Client: The target is a bacterial PTS EIIB type-4 domain-containing protein: MTEIKLIRIDFRLMHGQVVTNWIKQVSADSILIVDDKLAADKFLAQVFLMAAPPGVKVAIRPIEKAVAAFKKDVFKDKKLLILFKSVENAKKAFDLGFPMKALQVGGLGNGTNKVMISNELSLSEQEAEMLEAMQNEGVAVTLQVTPKDPAFTLHDALKEVRGK

My starting minibinder is: MSKKEKRKKKTRKELEKLLKEAERYLKEAEKLGMPEEFLEEARFQIKKLRAFLAYLGGPNPSESFYESIEQLLEDVRKWIKQVKEYRRRAR

Modelled complex:
């Protein structure tokens, strides 16, 4: 039986120590990176595969193929940490039927029209709307960078983005 | 030698140089008793340096591949600078 231990958005994907700490925290044995652009870049994808933390298997799949793989039970007996690079990618996978009961927003880059929720975690209104839509459809959304950092509910993060 | 092969050769030399430096400064950082969290970052960077070296010889590495290398080299240089600063203060 496939166990999804964590679904995380992190714009750096495999971000050294942070990813390793989450793998230990949730007792995952495998990482699935779901990303169309990375999956199409053969040699860069191989670098991510070769850089896997010790004892952790890494797979990289395009969004549609990741959804299909879960329908075919390809990850049987794996304890998965799922990585998306962006809110947009997670939303696309969700809309295509990717099984998401919960979603952690772990790292979103700063930028124009973004509000900083914490260090390394800035949120735009557009990203907030996509996360809110997913939560309204039953996804438990939290925001947290490292296991030692405080977790925020989406509700609290929306107050910061929307000025309340 | 083609422009692409010259770029690969130059990039390989830079990766090899920084890999050797990172390994040396990791040993130094361990001797200095720097935090484990800080040491683990270097171990990840070294693993990535080795992975880039292994796949640099592939046909036509993408511009994203080279850009990712440059980002890693900058992060490694920054990490090494932090070890040097810590060592200076410890003396």

How does it sit?

Consultant: All structures and binding effects here are computed predictions, with nothing measured. The binder's second helix lays Ala51, Phe52 and Tyr55 across a hydrophobic patch formed by target Phe43, Leu44, Val47 and Met50, and Phe65 joins from the third helix. Binder Phe44 rests against target Met14 and Gly16, while binder Lys47 and Ser62 supply hydrogen bonds. Each round is compared with the working design, the best so far.

Client: What does leucine in place of Phe52 do?

Consultant: The modelled interface deteriorates sharply. The ring lies against target Leu44 and Val47, and with leucine no reliable bound arrangement emerges. Hydrophobic character alone seems insufficient.

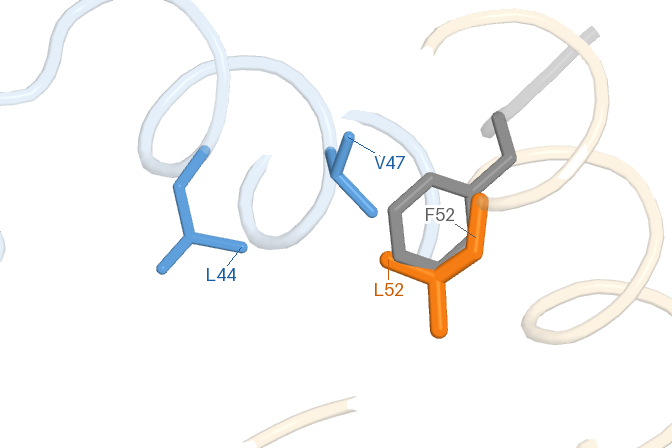
Leucine (orange) in place of binder Phe52 (gray), with target Leu44 and Val47 (blue). These views use one predicted model apiece and draw its polar contacts as dashes; the text follows the consensus of the predictions, so the two can differ.

Client: And methionine in place of Phe52?

Consultant: That is predicted to impair binding. Methionine keeps target Val47 but loses Leu44, which binder Ser68 now touches. A flexible chain probably covers this surface less well than a ring.

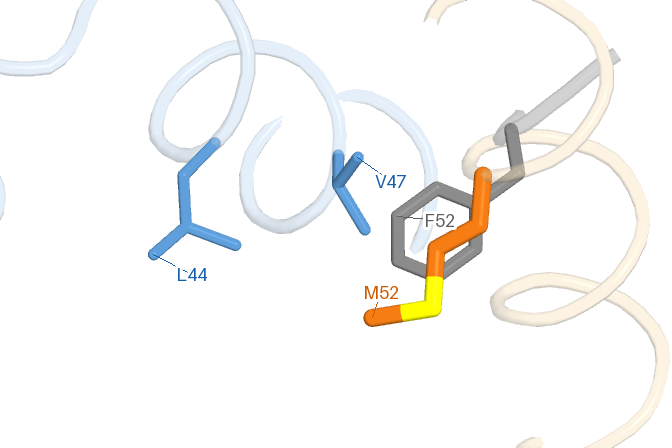
Methionine in place of binder Phe52, with target Leu44 and Val47.

Client: On the same helix, what about phenylalanine in place of Lys47?

Consultant: It is predicted to be very harmful. Lysine leans on target Ala51 and hydrogen-bonds to the backbone of target Ala52. The mutant cannot be placed confidently, perhaps because a phenyl ring cannot donate that bond.

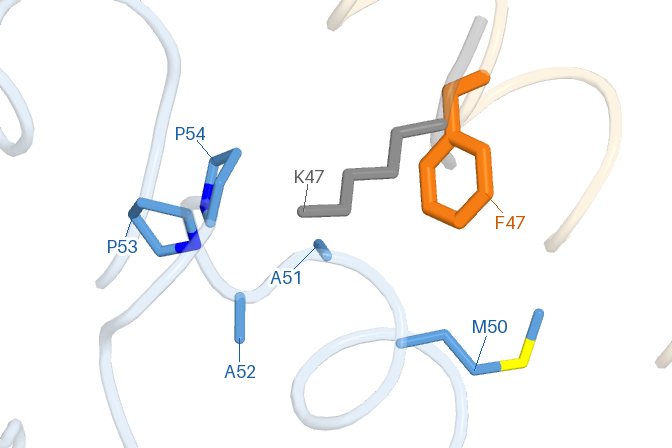
Phenylalanine in place of binder Lys47, with target Met50 through Pro54.

Client: How does alanine in place of Phe52 fare?

Consultant: It is predicted to impair binding severely, leaving no dependable pose. A methyl group presumably cannot span target Leu44 and Val47. Phe52 stays.

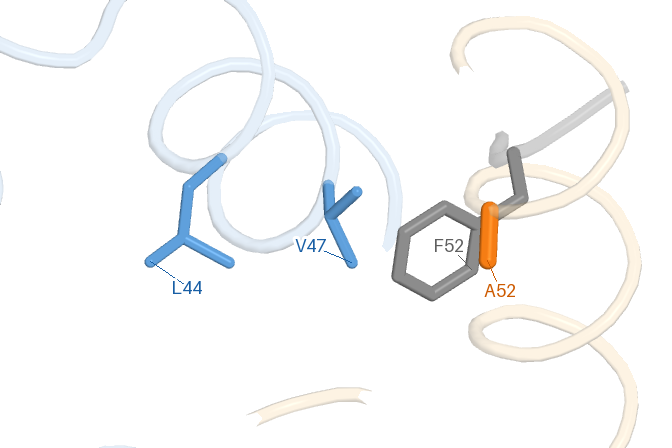
Alanine in place of binder Phe52, with target Leu44 and Val47.

Client: What about aspartate in place of Ser64, on the third helix?

Consultant: The modelled interface improves. Serine only grazes target Asp41 and Leu44, whereas aspartate forms a salt bridge with target Lys37. That pairing of opposite charges likely explains the gain, and Asp64 enters the working design.

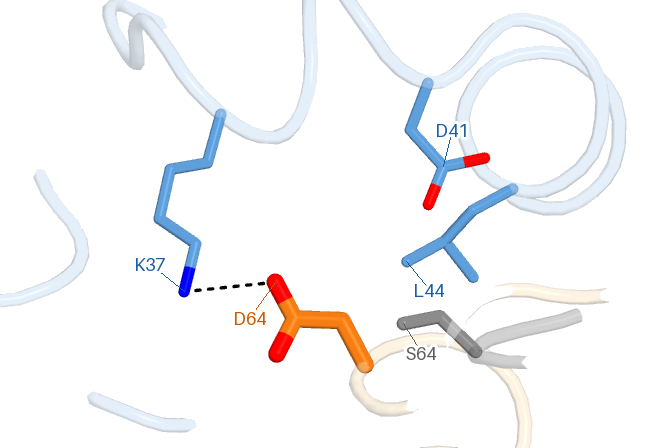
Aspartate in place of binder Ser64, with target Lys37, Asp41 and Leu44.

Client: And threonine in place of Ser68, a turn along?

Consultant: This mutation is predicted to be harmful. Serine hardly reaches target Leu44, while threonine meets both it and target Phe48. Other contacts shift, with binder Phe44 gaining target Pro53 and binder Glu37 losing target Gln17. The extra methyl may nudge the binder out of position, so Ser68 stays.

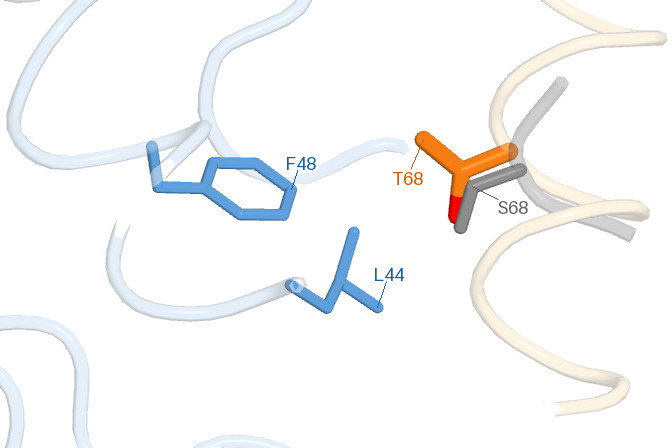
Threonine in place of binder Ser68, with target Leu44 and Phe48.

Client: Further along that helix, glutamine in place of Asp75?

Consultant: The modelled interface deteriorates. Aspartate makes a salt bridge with target Arg12, which glutamine merely brushes. The negative charge appears to matter, and it is retained.

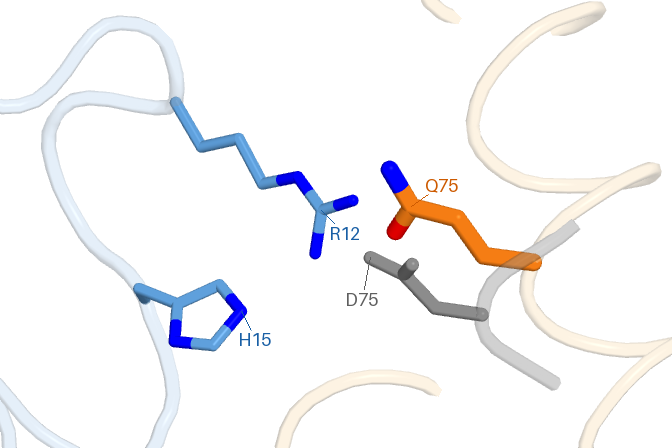
Glutamine in place of binder Asp75, with target Arg12 and His15.

Client: What happens with glutamate in place of Asp64?

Consultant: It is predicted to impair binding. The bridge to target Lys37 gives way to glancing contacts with that lysine and target Asp41, Leu44 and Lys85. Binder Lys78 also approaches the similarly charged target Arg12. Aspartate stays, its shorter chain apparently placing the charge better.

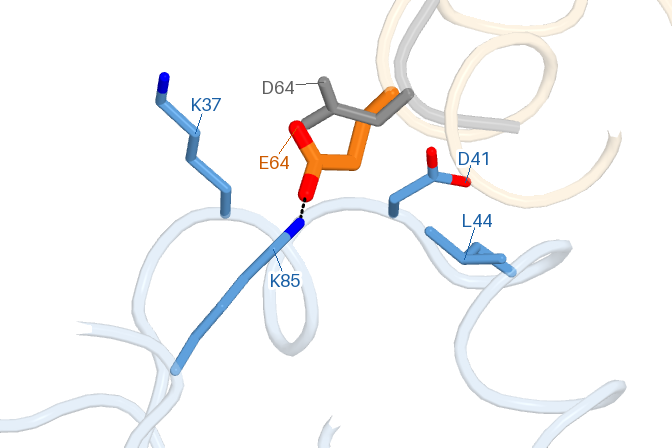
Glutamate in place of binder Asp64, with target Lys37, Asp41, Leu44 and Lys85.

Client: Next door, leucine in place of Phe65?

Consultant: The modelled interface deteriorates badly. In the working design, the ring nestles against target Phe43 and Leu44; with leucine, the binder's placement becomes uncertain. This patch probably needs the broader aromatic face.

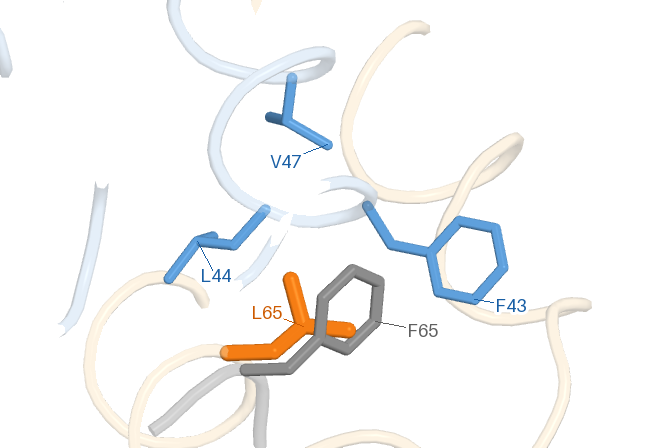
Leucine in place of binder Phe65, with target Phe43, Leu44 and Val47.

Client: On the second helix, tyrosine in place of Phe44?

Consultant: That is predicted to be harmful. Phenylalanine touches target Met14, His15, Gly16 and Ala51. Tyrosine keeps only the Gly16 packing, though it hydrogen-bonds to the backbone of target Ala51. Binder Glu37 also loses target Gln17 and a salt bridge to target Lys148. The new bond seemingly cannot repay those losses, so Phe44 remains.

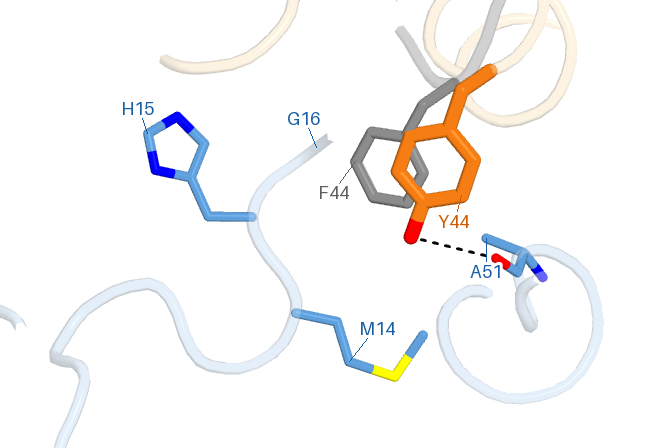
Tyrosine in place of binder Phe44, with target Met14, His15, Gly16 and Ala51.

Client: In the loop between these helices, what about arginine in place of Ser62?

Consultant: It is predicted to impair binding greatly. Serine hydrogen-bonds to target Asp41. Arginine could in principle pair with that acid, yet no convincing complex emerges, suggesting it is too bulky here.

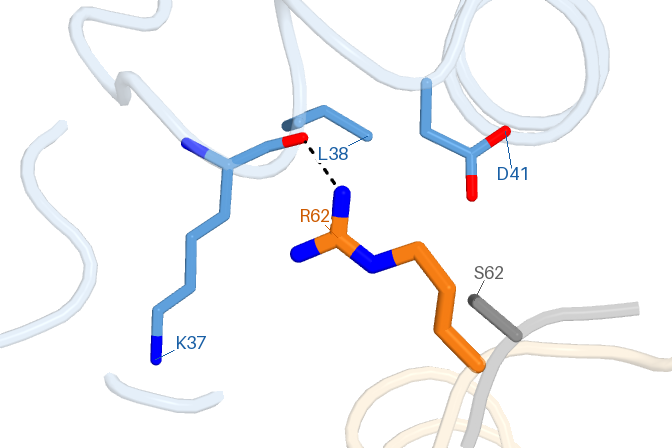
Arginine in place of binder Ser62, with target Lys37, Leu38 and Asp41.

Client: And glutamine in place of Gly58, in the same loop?

Consultant: This one is predicted to be helpful. Glycine scarcely meets target Phe43, while glutamine lies against it. The added surface may outweigh the losses: binder Pro59 leaves that ring, Tyr55 leaves target Val47, and Glu37 loses its bridge to target Lys148. Gln58 is carried forward.

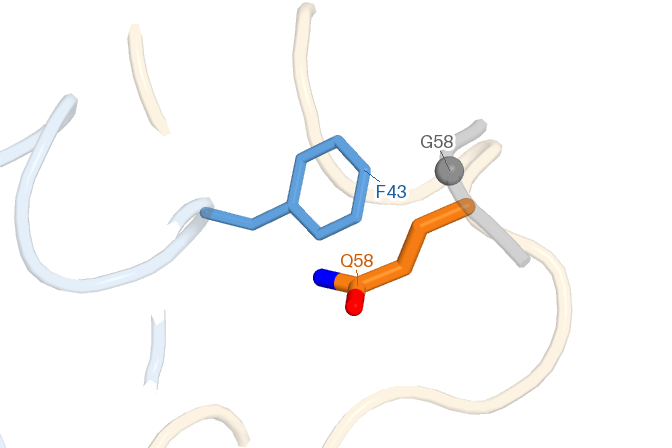
Glutamine in place of binder Gly58, with target Phe43.

Client: What does lysine in place of Glu40 do, on the second helix?

Consultant: The modelled interface deteriorates steeply. Neither side chain holds a consistent target contact in this round, so local contacts don't explain it. Binder Lys47 does lose its hold on target Ala51 and Ala52, possibly an indirect effect of the charge reversal. Glu40 is kept.

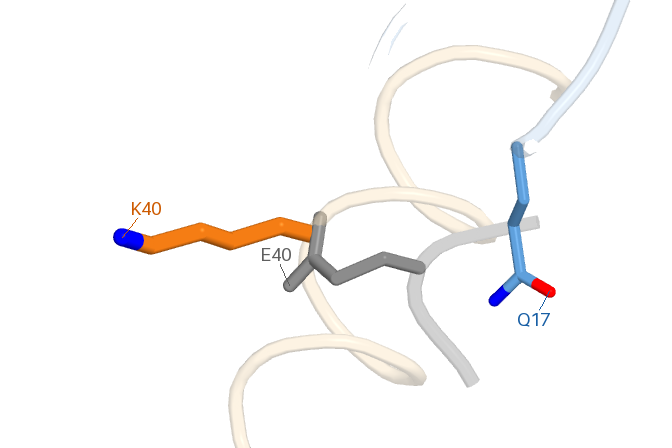
Lysine in place of binder Glu40, with target Gln17.

Client: Two turns along, methionine in place of Lys48?

Consultant: It is predicted to improve binding. Lysine rests on target Ala51 alone, while methionine also reaches target Val47 and Phe48. An uncharged, flexible chain plausibly suits this greasy surface better. Binder Lys78 also no longer crowds target Arg12. Met48 joins the working design.

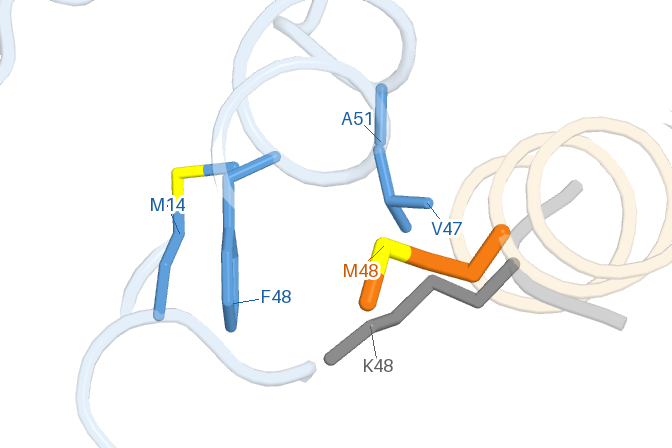
Methionine in place of binder Lys48, with target Met14, Val47, Phe48 and Ala51.

Client: And glutamine in place of Glu41, on that helix?

Consultant: The mutation is predicted to be harmful. Glutamate skims target Gly16 and Thr20, and glutamine skims target Gly16 and Asn21, which explains little. The cost may lie elsewhere, as binder Met48 loses target Val47 and binder Lys78 again nears target Arg12. Glu41 stays.

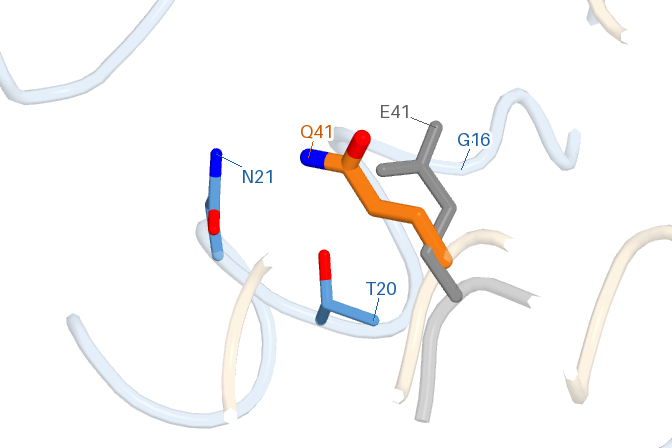
Glutamine in place of binder Glu41, with target Gly16, Thr20 and Asn21.

Client: Which design comes out best overall?

Consultant: The one carrying Met48, Gln58 and Asp64. Its interface is modelled confidently and improves greatly on the start. Its sequence is: MSKKEKRKKKTRKELEKLLKEAERYLKEAEKLGMPEEFLEEARFQIKMLRAFLAYLGQPNPSEDFYESIEQLLEDVRKWIKQVKEYRRRAR

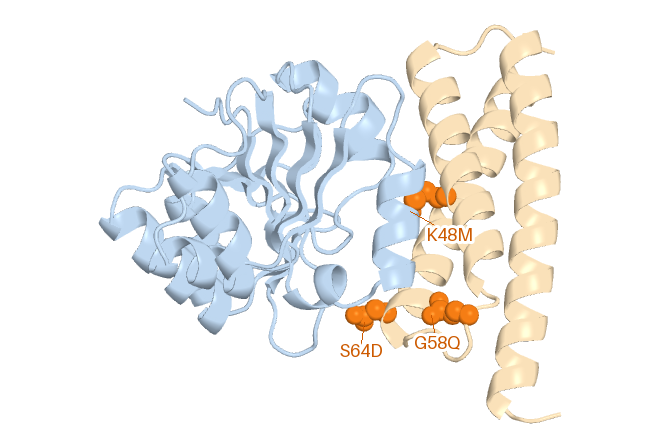
The whole final complex, with the target pale blue, the binder pale orange, and binder Met48, Gln58 and Asp64 as orange spheres.

Client: So what does this target want from a binder?

Consultant: The predictions favor broad hydrophobic coverage of target Phe43, Leu44, Val47, Phe48 and Met50. On the binder, that means phenylalanine at 52 and 65, methionine at 48 and glutamine at 58, alongside Ala51 and Tyr55, which no round varies. Binder Phe44 covers the neighbouring site around target Met14.

Around that core, they favor well-placed polar groups: binder Lys47 for the target's Ala52 backbone, a small Ser62 for target Asp41, and aspartates at 64 and 75 for target Lys37 and Arg12. Binder Glu40, which bridges to target Lys24 in the final model, and Glu41 are also worth keeping.

They argue against trading the core rings for smaller or floppier chains, adding a hydroxyl to binder Phe44, enlarging binder Ser62, Asp64 or Ser68, and neutralizing or reversing the acids. A new contact alone is no guarantee of a better predicted interface, since it can come at the expense of existing ones.